Scientist: The target is a DUF503 domain-containing protein from Eubacteriales, with this sequence: MYIQAVKLTFKAEWVSSLKEKRMIVKGLISKASNKFNIAVAEVENQDIHTLITIGFCCISNSAVLCNSICDKVTDFLENNTDALLIETIREDDRLCESEF

The starting design is an 87-residue minibinder: NKKKKKEEKIKVIEELIEKAKKKAKKDLEEVEKILLKALKHSDKELRILIKALLKLLRFFGFDKKSKESAVDFAIKLMELAIKKLKQ

Folding the sequences together gives this model.
Amino acid sequence: MYIQAVKLTFKAEWVSSLKEKRMIVKGLISKASNKFNIAVAEVENQDIHTLITIGFCCISNSAVLCNSICDKVTDFLENNTDALLIETIREDDRLCESEF
Amino acid sequence: NKKKKKEEKIKVIEELIEKAKKKAKKDLEEVEKILLKALKHSDKELRILIKALLKLLRFFGFDKKSKESAVDFAIKLMELAIKKLKQ
Repeated sequence: MYIQAVKLTFKAEWVSSLKEKRMIVKGLISKASNKFNIAVAEVENQDIHTLITIGFCCISNSAVLCNSICDKVTDFLENNTDALLIETIREDDRLCESEF
Repeated sequence: NKKKKKEEKIKVIEELIEKAKKKAKKDLEEVEKILLKALKHSDKELRILIKALLKLLRFFGFDKKSKESAVDFAIKLMELAIKKLKQ
């Protein structure tokens, strides 16, 4: 069983309030959660209305599939917002390599 | 029996989820305590999963204002592990 984690930071330059940002973040998280079997949440920068930092984690029996899902989730999040992806941090360590 | 071992692991994870829901609604540190306690009494394969969960919580960093979502995230991750064990 393989576990991979990604932390994405987006810059939403047009956003002028935390209320507006929270609606955008809630929508992104809901859409990603509905489309993929992942854990997903806003993990940092909650008080900064022009930054959105989303973390997600994928679990799979195949390392190749786990990487593919992480790539697809990243693309999905990018395509479902006007915010610009400015940073990607990936934990590429095999956190659980034995069949669990 | 491989099926029986999977069922035992699922039960342990379900207990951890229930403890997290009851004791750690807004406190990530309490989730970490629950996981660390379970680590001492788990078999090798379950210990590997619990260590991975602890590492992920530290990787994401969850700030003070994220603590409720961090607990929900940890619970969701444990639920995903159960799904994979049942496949």

How does it sit?

Colleague: Binder helices 3 and 4 lie across the target's strands, covering a largely nonpolar patch that includes target A5, A39, V43 and C57. The loop between these helices reaches target Q46 and D47. All structures and outcomes here are model predictions, so experiments might show something different.

Scientist: What does the binder replacement F73Y do? That helix 4 ring rests against target A39, V40, A41 and F56.

Colleague: Predicted affinity decreases sharply, and no reliable binding arrangement emerges. The added hydroxyl probably lacks room or a polar partner on this patch.

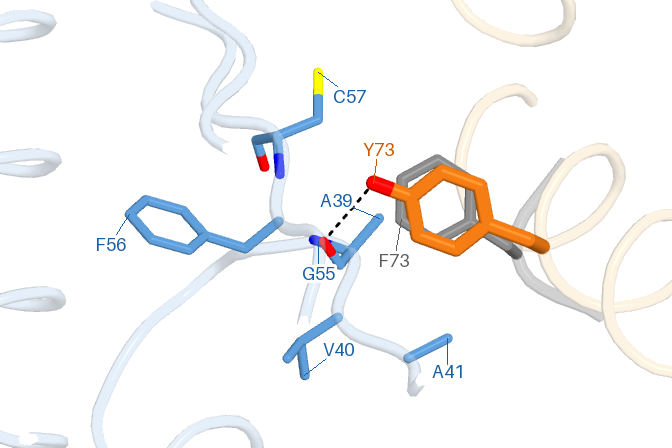
F73Y near target A39, V40, A41 and F56, with the old side chain gray, the new one orange and target residues blue. Here and below, any dashes link polar atoms that lie close in one sampled model; the text goes by what most predictions agree on, which may be fewer bonds.

Scientist: And F59M, D63Y, A81G and L85H together? Binder F59 contacts target A5, K7, I89 and E91, and L85 meets target F100. D63 grazes target V43 through Q46, and A81 grazes target I59.

Colleague: The combination is predicted to be strongly deleterious, leaving the binder's placement uncertain. Losing the ring or loosening helix 4 with glycine could contribute, but their effects cannot be separated.

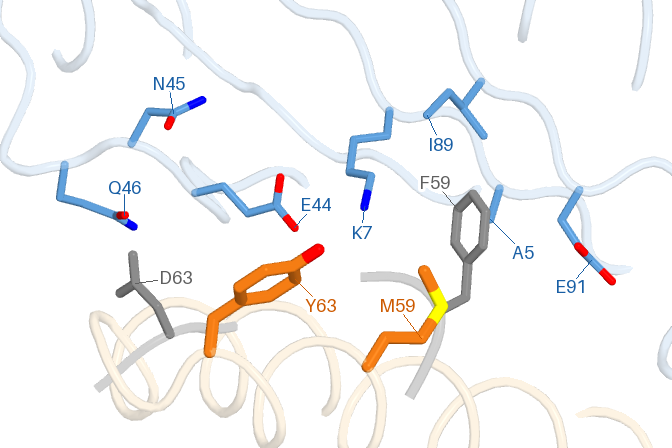
F59M and D63Y overlaid on the earlier pose, near target A5, K7, Q46 and E91.

Scientist: What about F60M? This helix 3 residue lies against target A5, V43, G55 and F56.

Colleague: It is predicted to stabilize the complex and becomes the best design so far. Methionine keeps those partners, while binder F59 gains target V6 and binder F62 gains target A41. A flexible chain may let the neighboring rings settle closer.

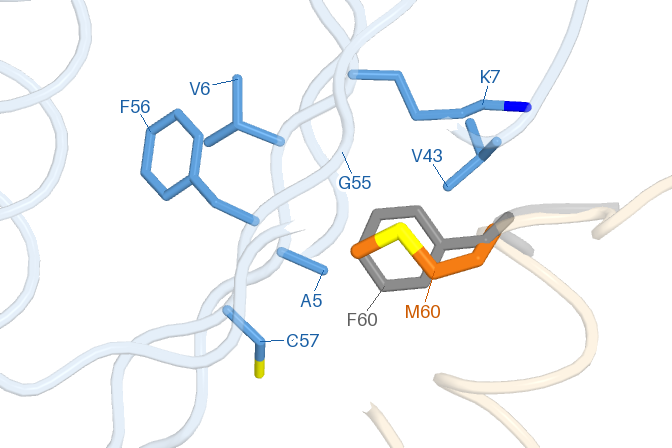
F60M beside target A5, V43, G55 and F56.

Scientist: Binder G61, in the loop, only brushes target V43 and E44. How does G61R fare?

Colleague: Predicted affinity decreases, so glycine stays. Arginine adds only a glancing contact with target K7. The turn may need glycine's backbone freedom.

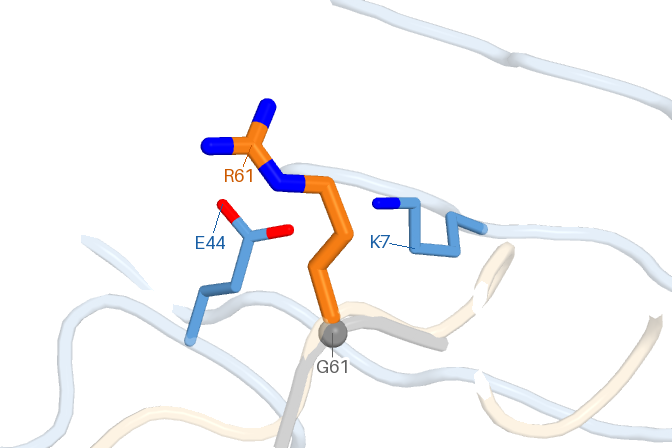
G61R near target K7 and E44.

Scientist: What about K26A, A38G, E45M and S66Q? Binder K26 and A38 have no lasting target contact, E45 is near the similarly charged target E99, and loop residue S66 hydrogen-bonds to target Q46.

Colleague: Together they are predicted to destabilize the complex greatly, and no dependable pose remains. Glutamine might be too long for serine's place, or glycine might weaken helix 2, but neither is isolated.

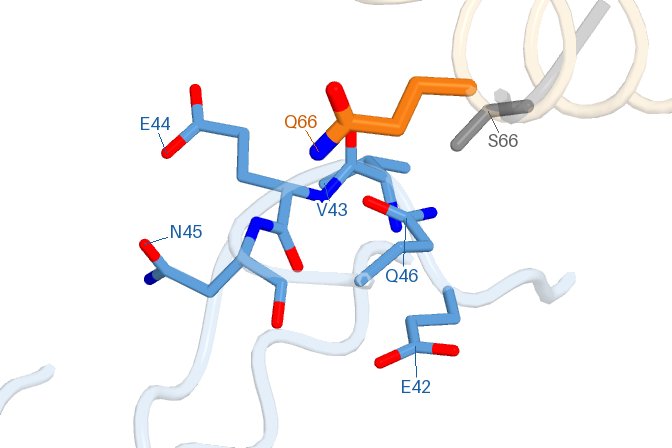
S66Q overlaid on the earlier pose, near target V43 and Q46.

Scientist: And A52N, where helix 3 meets target L95?

Colleague: That is predicted to be deleterious, and alanine stays. Asparagine still touches L95 and hydrogen-bonds to the target backbone at R94 and L95, while binder K84 gains target M1. Those bonds may not repay the cost of stripping water from an amide, and asparagine suits helices less well.

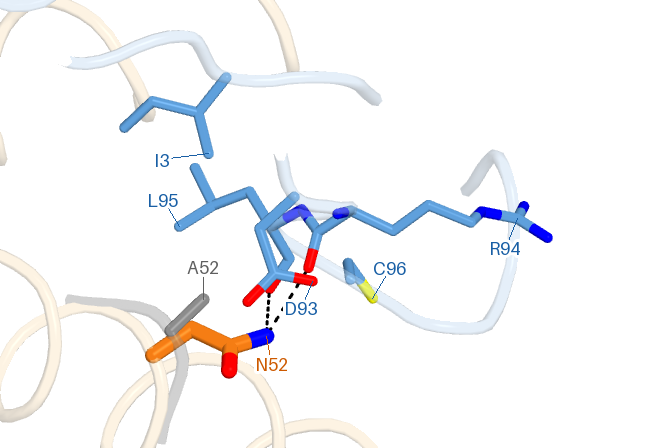
A52N beside target R94 and L95.

Scientist: Take K6L, A52E, F73V and L77F. Binder K6 touches target F100 and bonds to its backbone, and A52 meets target L95. F73 covers target A39, V40 and C57, and L77 contacts target C57 and I59.

Colleague: Predicted affinity falls steeply, with no trustworthy placement. Shrinking one helix 4 side chain while enlarging another may spoil the fit, though the other replacements could matter too.

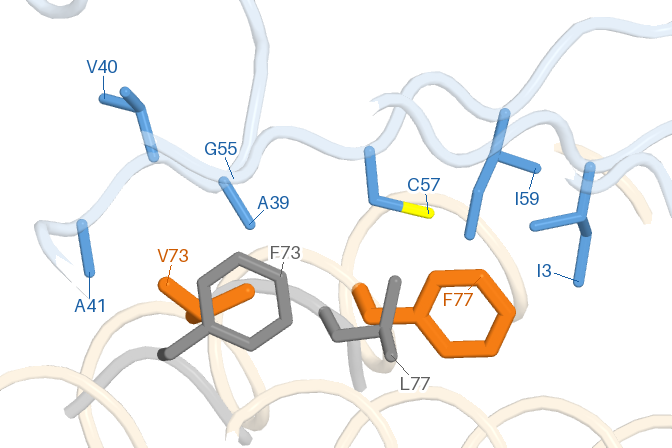
F73V and L77F overlaid on the earlier pose, near target A39, C57 and I59.

Scientist: What does K76I do? This helix 4 lysine lies along target I38 and A39.

Colleague: It is predicted to destabilize the complex, so it is dropped. Isoleucine keeps A39 but loses I38, suggesting that a short, branched chain lacks the reach.

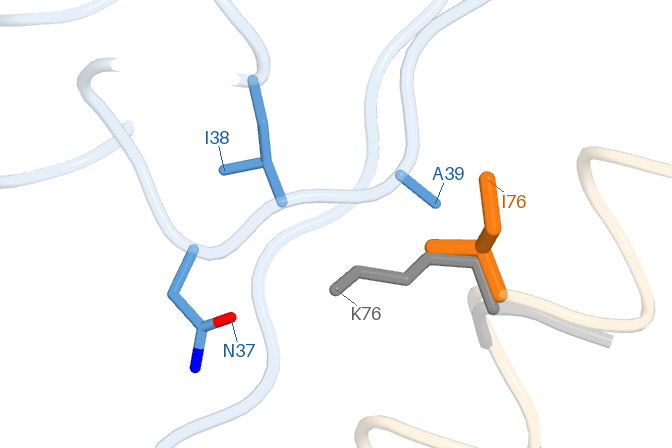
K76I beside target I38 and A39.

Scientist: And L80R? Binder L80, further along that helix, nestles against target N37, I38, A39 and I59.

Colleague: The replacement is predicted to be severely deleterious, and the binder has no well-defined position. It probably forces a bulky charged group into a mostly nonpolar site.

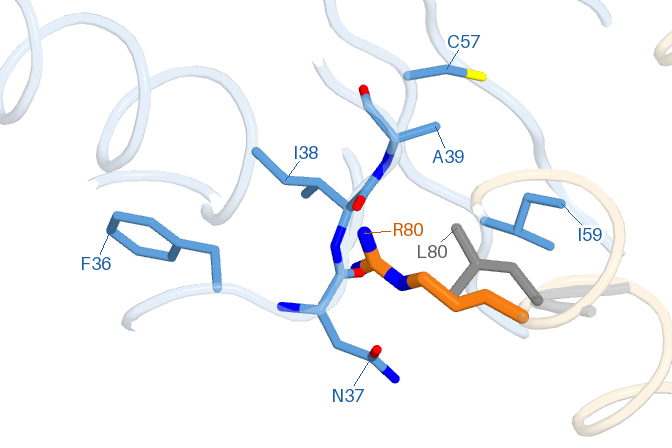
L80R overlaid on the earlier pose, near target N37, I38, A39 and I59.

Scientist: Binder loop residue F62 covers target A41 and V43. What happens with F62M?

Colleague: Predicted affinity decreases greatly. Methionine retains only V43, and binder F59 loses target V6 and R90. The rigid ring seems both to cover the strand and to brace its neighbors.

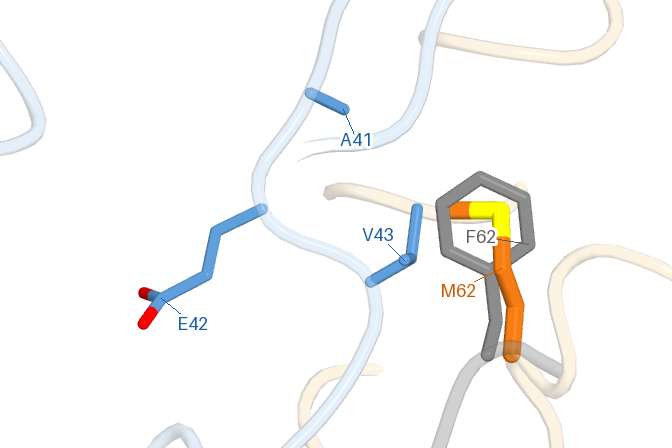
F62M near target A41 and V43.

Scientist: What about L77A, where helix 4 presses on target C57 and I59?

Colleague: It is predicted to be beneficial, making this variant the best design so far. Alanine only skims target A39, C57 and I59. Binder A52 gains target C96, but binder K55 loses its salt bridge to target E91 and binder L56 loses target I3. These contacts don't explain the gain, though leucine may have crowded the site.

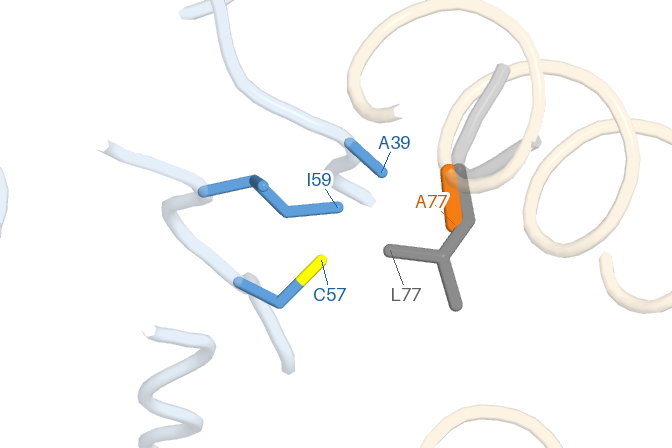
L77A near target A39, C57 and I59.

Scientist: And K76R, at the binder lysine beside target I38 and A39?

Colleague: It is predicted to be neutral and is not adopted. Arginine keeps A39 and trades side-on contact with I38 for a hydrogen bond to its backbone. Either long, polar-tipped chain appears to suit this spot better than isoleucine.

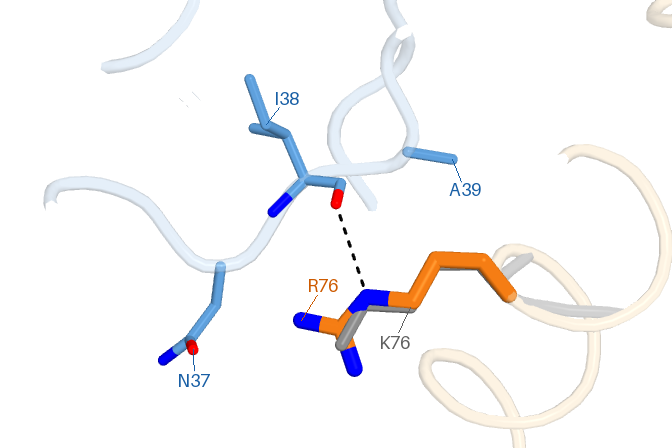
K76R beside target N37, I38 and A39.

Scientist: Binder L46, on helix 3, just grazes target F100. How does L46F do?

Colleague: Predicted affinity decreases, so leucine stays. The ring also merely grazes F100, leaving the decline unexplained by target contacts.

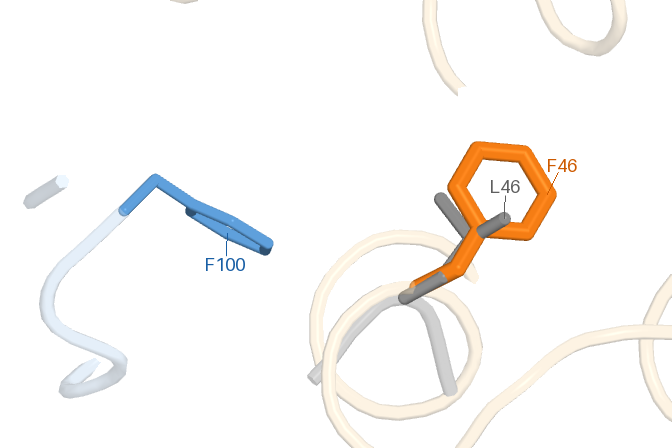
L46F near target F100.

Scientist: What about A52H, S66E, A77P and L80E? Binder A52 meets target L95 and C96, and S66 bonds to target Q46 and the V43 backbone. A77 skims target A39, C57 and I59, while L80 contacts target N37 through A39 and I59.

Colleague: This variant is predicted to destabilize the complex severely, with no credible docking. Proline could disrupt helix 4 and glutamate could bury a charge, but no single cause is established.

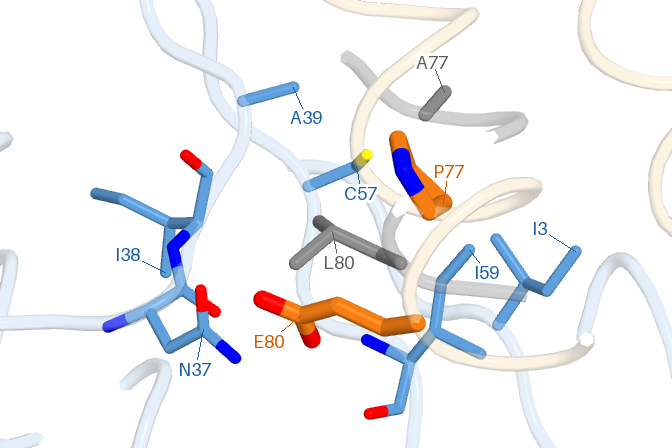
L80E and A77P overlaid on the earlier pose, near target A39, C57 and I59.

Scientist: And E45Q? That helix 3 glutamate now touches target F100.

Colleague: Predicted affinity is essentially unchanged, so glutamate remains. Glutamine keeps F100 and adds a hydrogen bond to the target E99 backbone. Bonds to this possibly mobile tail may be worth little.

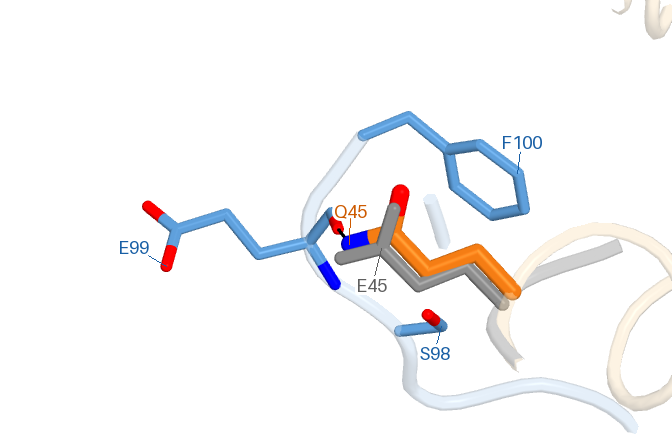
E45Q near target E99 and F100.

Scientist: Binder K84, late in helix 4, contacts target I59 and S60 and has a backbone hydrogen bond with target N61. What does K84N do?

Colleague: It is predicted to be neutral and is left out. Asparagine touches target M1 and I59 and bonds to N61, so lysine's length and charge seem dispensable.

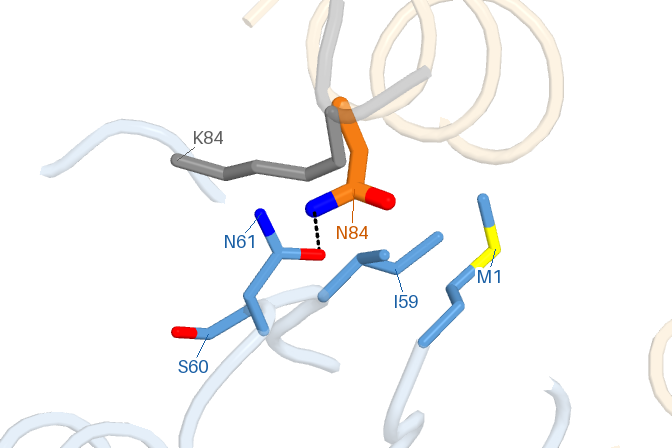
K84N beside target M1, I59, S60 and N61.

Scientist: Consider K9R, K76R, K83Q and K84A. Binder K9 touches target F100, K76 lies along target I38 and A39, K83 brushes target N37, and K84 meets target I59, S60 and N61.

Colleague: The set is predicted to stabilize the complex, and all four enter the best design so far. Binder R76 and Q83 both hydrogen-bond to target N37, and R76 also bonds to the I38 backbone. Binder A84 touches target M1 and keeps the N61 bond, while R9 has no lasting contact. Binder L56 trades target L95 for I3. The bonding around N37 may help, but K76R alone was neutral and no replacement can take the credit.

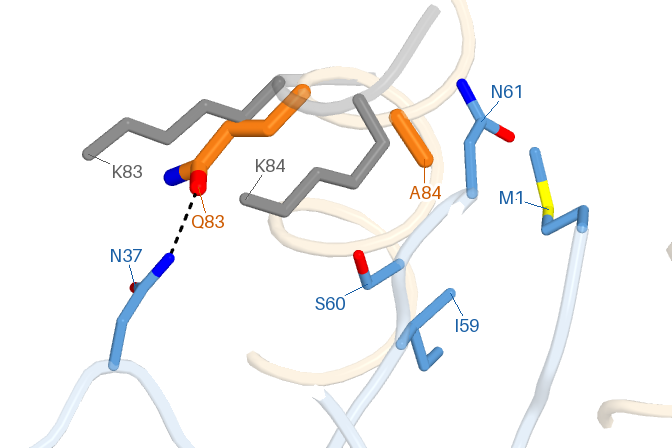
K84A and K83Q near target M1, N37 and N61.

Scientist: And I48K, F59L, M60F and D63S? Binder I48 meets target L95, and F59 spans target A5 through K7 and I89 through E91. M60 contacts target A5, V43, G55 and F56, and D63 makes a backbone-to-backbone bond with target V43.

Colleague: Predicted affinity decreases sharply. In the binder, K48 loses steady contact, L59 keeps only target E91 and the backbone bond with K7, and L56 loses target I3. F60 adds target V6 and K7, and S63 bonds to target Q46 instead of V43. Reduced nonpolar coverage is a plausible cause, though the replacements are confounded.

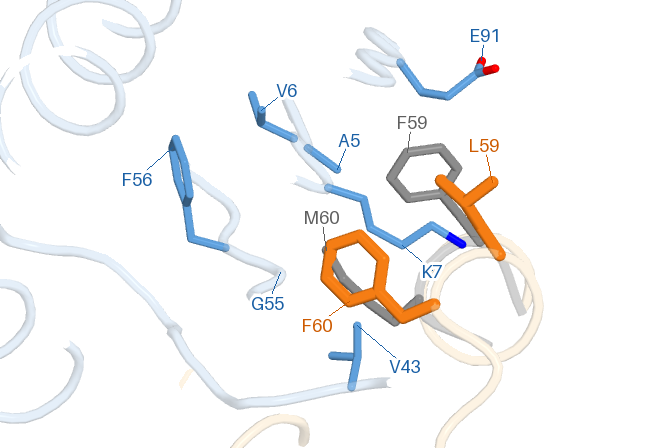
M60F and F59L near target A5, K7, V43 and E91.

Scientist: What about L36E? That helix 2 leucine has no persistent target contact.

Colleague: It is predicted to be neutral and is not kept. Glutamate makes no lasting contact either, which probably explains the indifference.

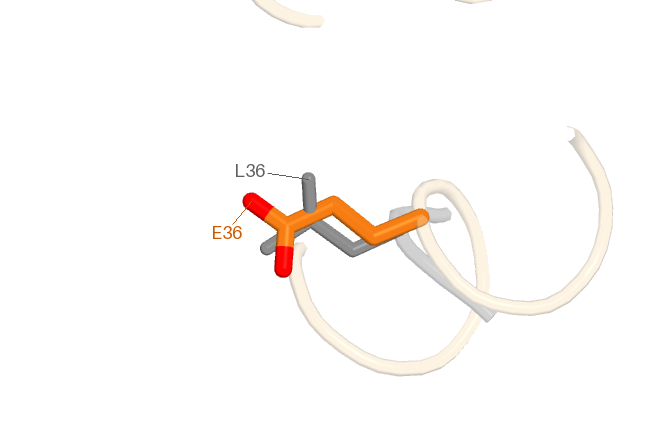
L36E, with no target residue close enough to be drawn.

Scientist: Which design is best overall?

Colleague: The one carrying K9R, F60M, K76R, L77A, K83Q and K84A, whose modelled interface is reliable and whose predicted affinity is far above the start's: NKKKKKEERIKVIEELIEKAKKKAKKDLEEVEKILLKALKHSDKELRILIKALLKLLRFMGFDKKSKESAVDFAIRAMELAIQALKQ

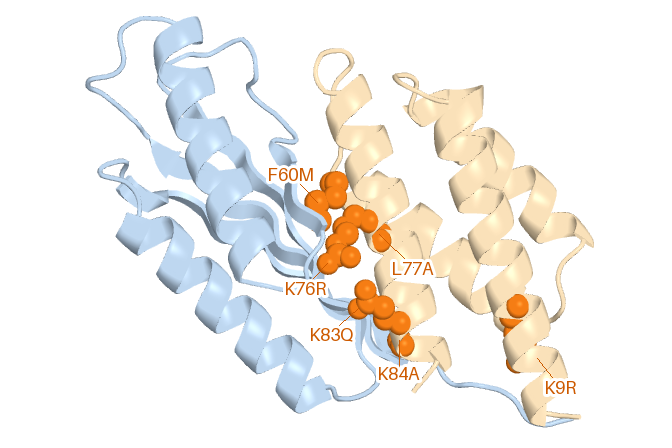
The final complex, with the target pale blue, the binder pale orange and side chains that differ from the start as orange spheres.

Scientist: So what does this target want from a binder?

Colleague: The predictions favor closely fitted nonpolar side chains over its strands. In the binder, that means phenylalanine at 62 and 73 near target A41, leucine at 80 against target A39 and I59, flexible methionine at 60 over target G55, and small alanine at 77 near target C57. Binder F59 also covers much of the surface, though it was never replaced alone.

At the rim, they favor a long, polar-tipped residue at binder 76 and, as a group, R76, Q83 and A84 near target N37 and N61. They also favor keeping binder A52 and G61. They disfavor a hydroxyl at 73, arginine at 80 and losing the ring at 62, and an extra hydrogen bond alone does not reliably raise predicted affinity.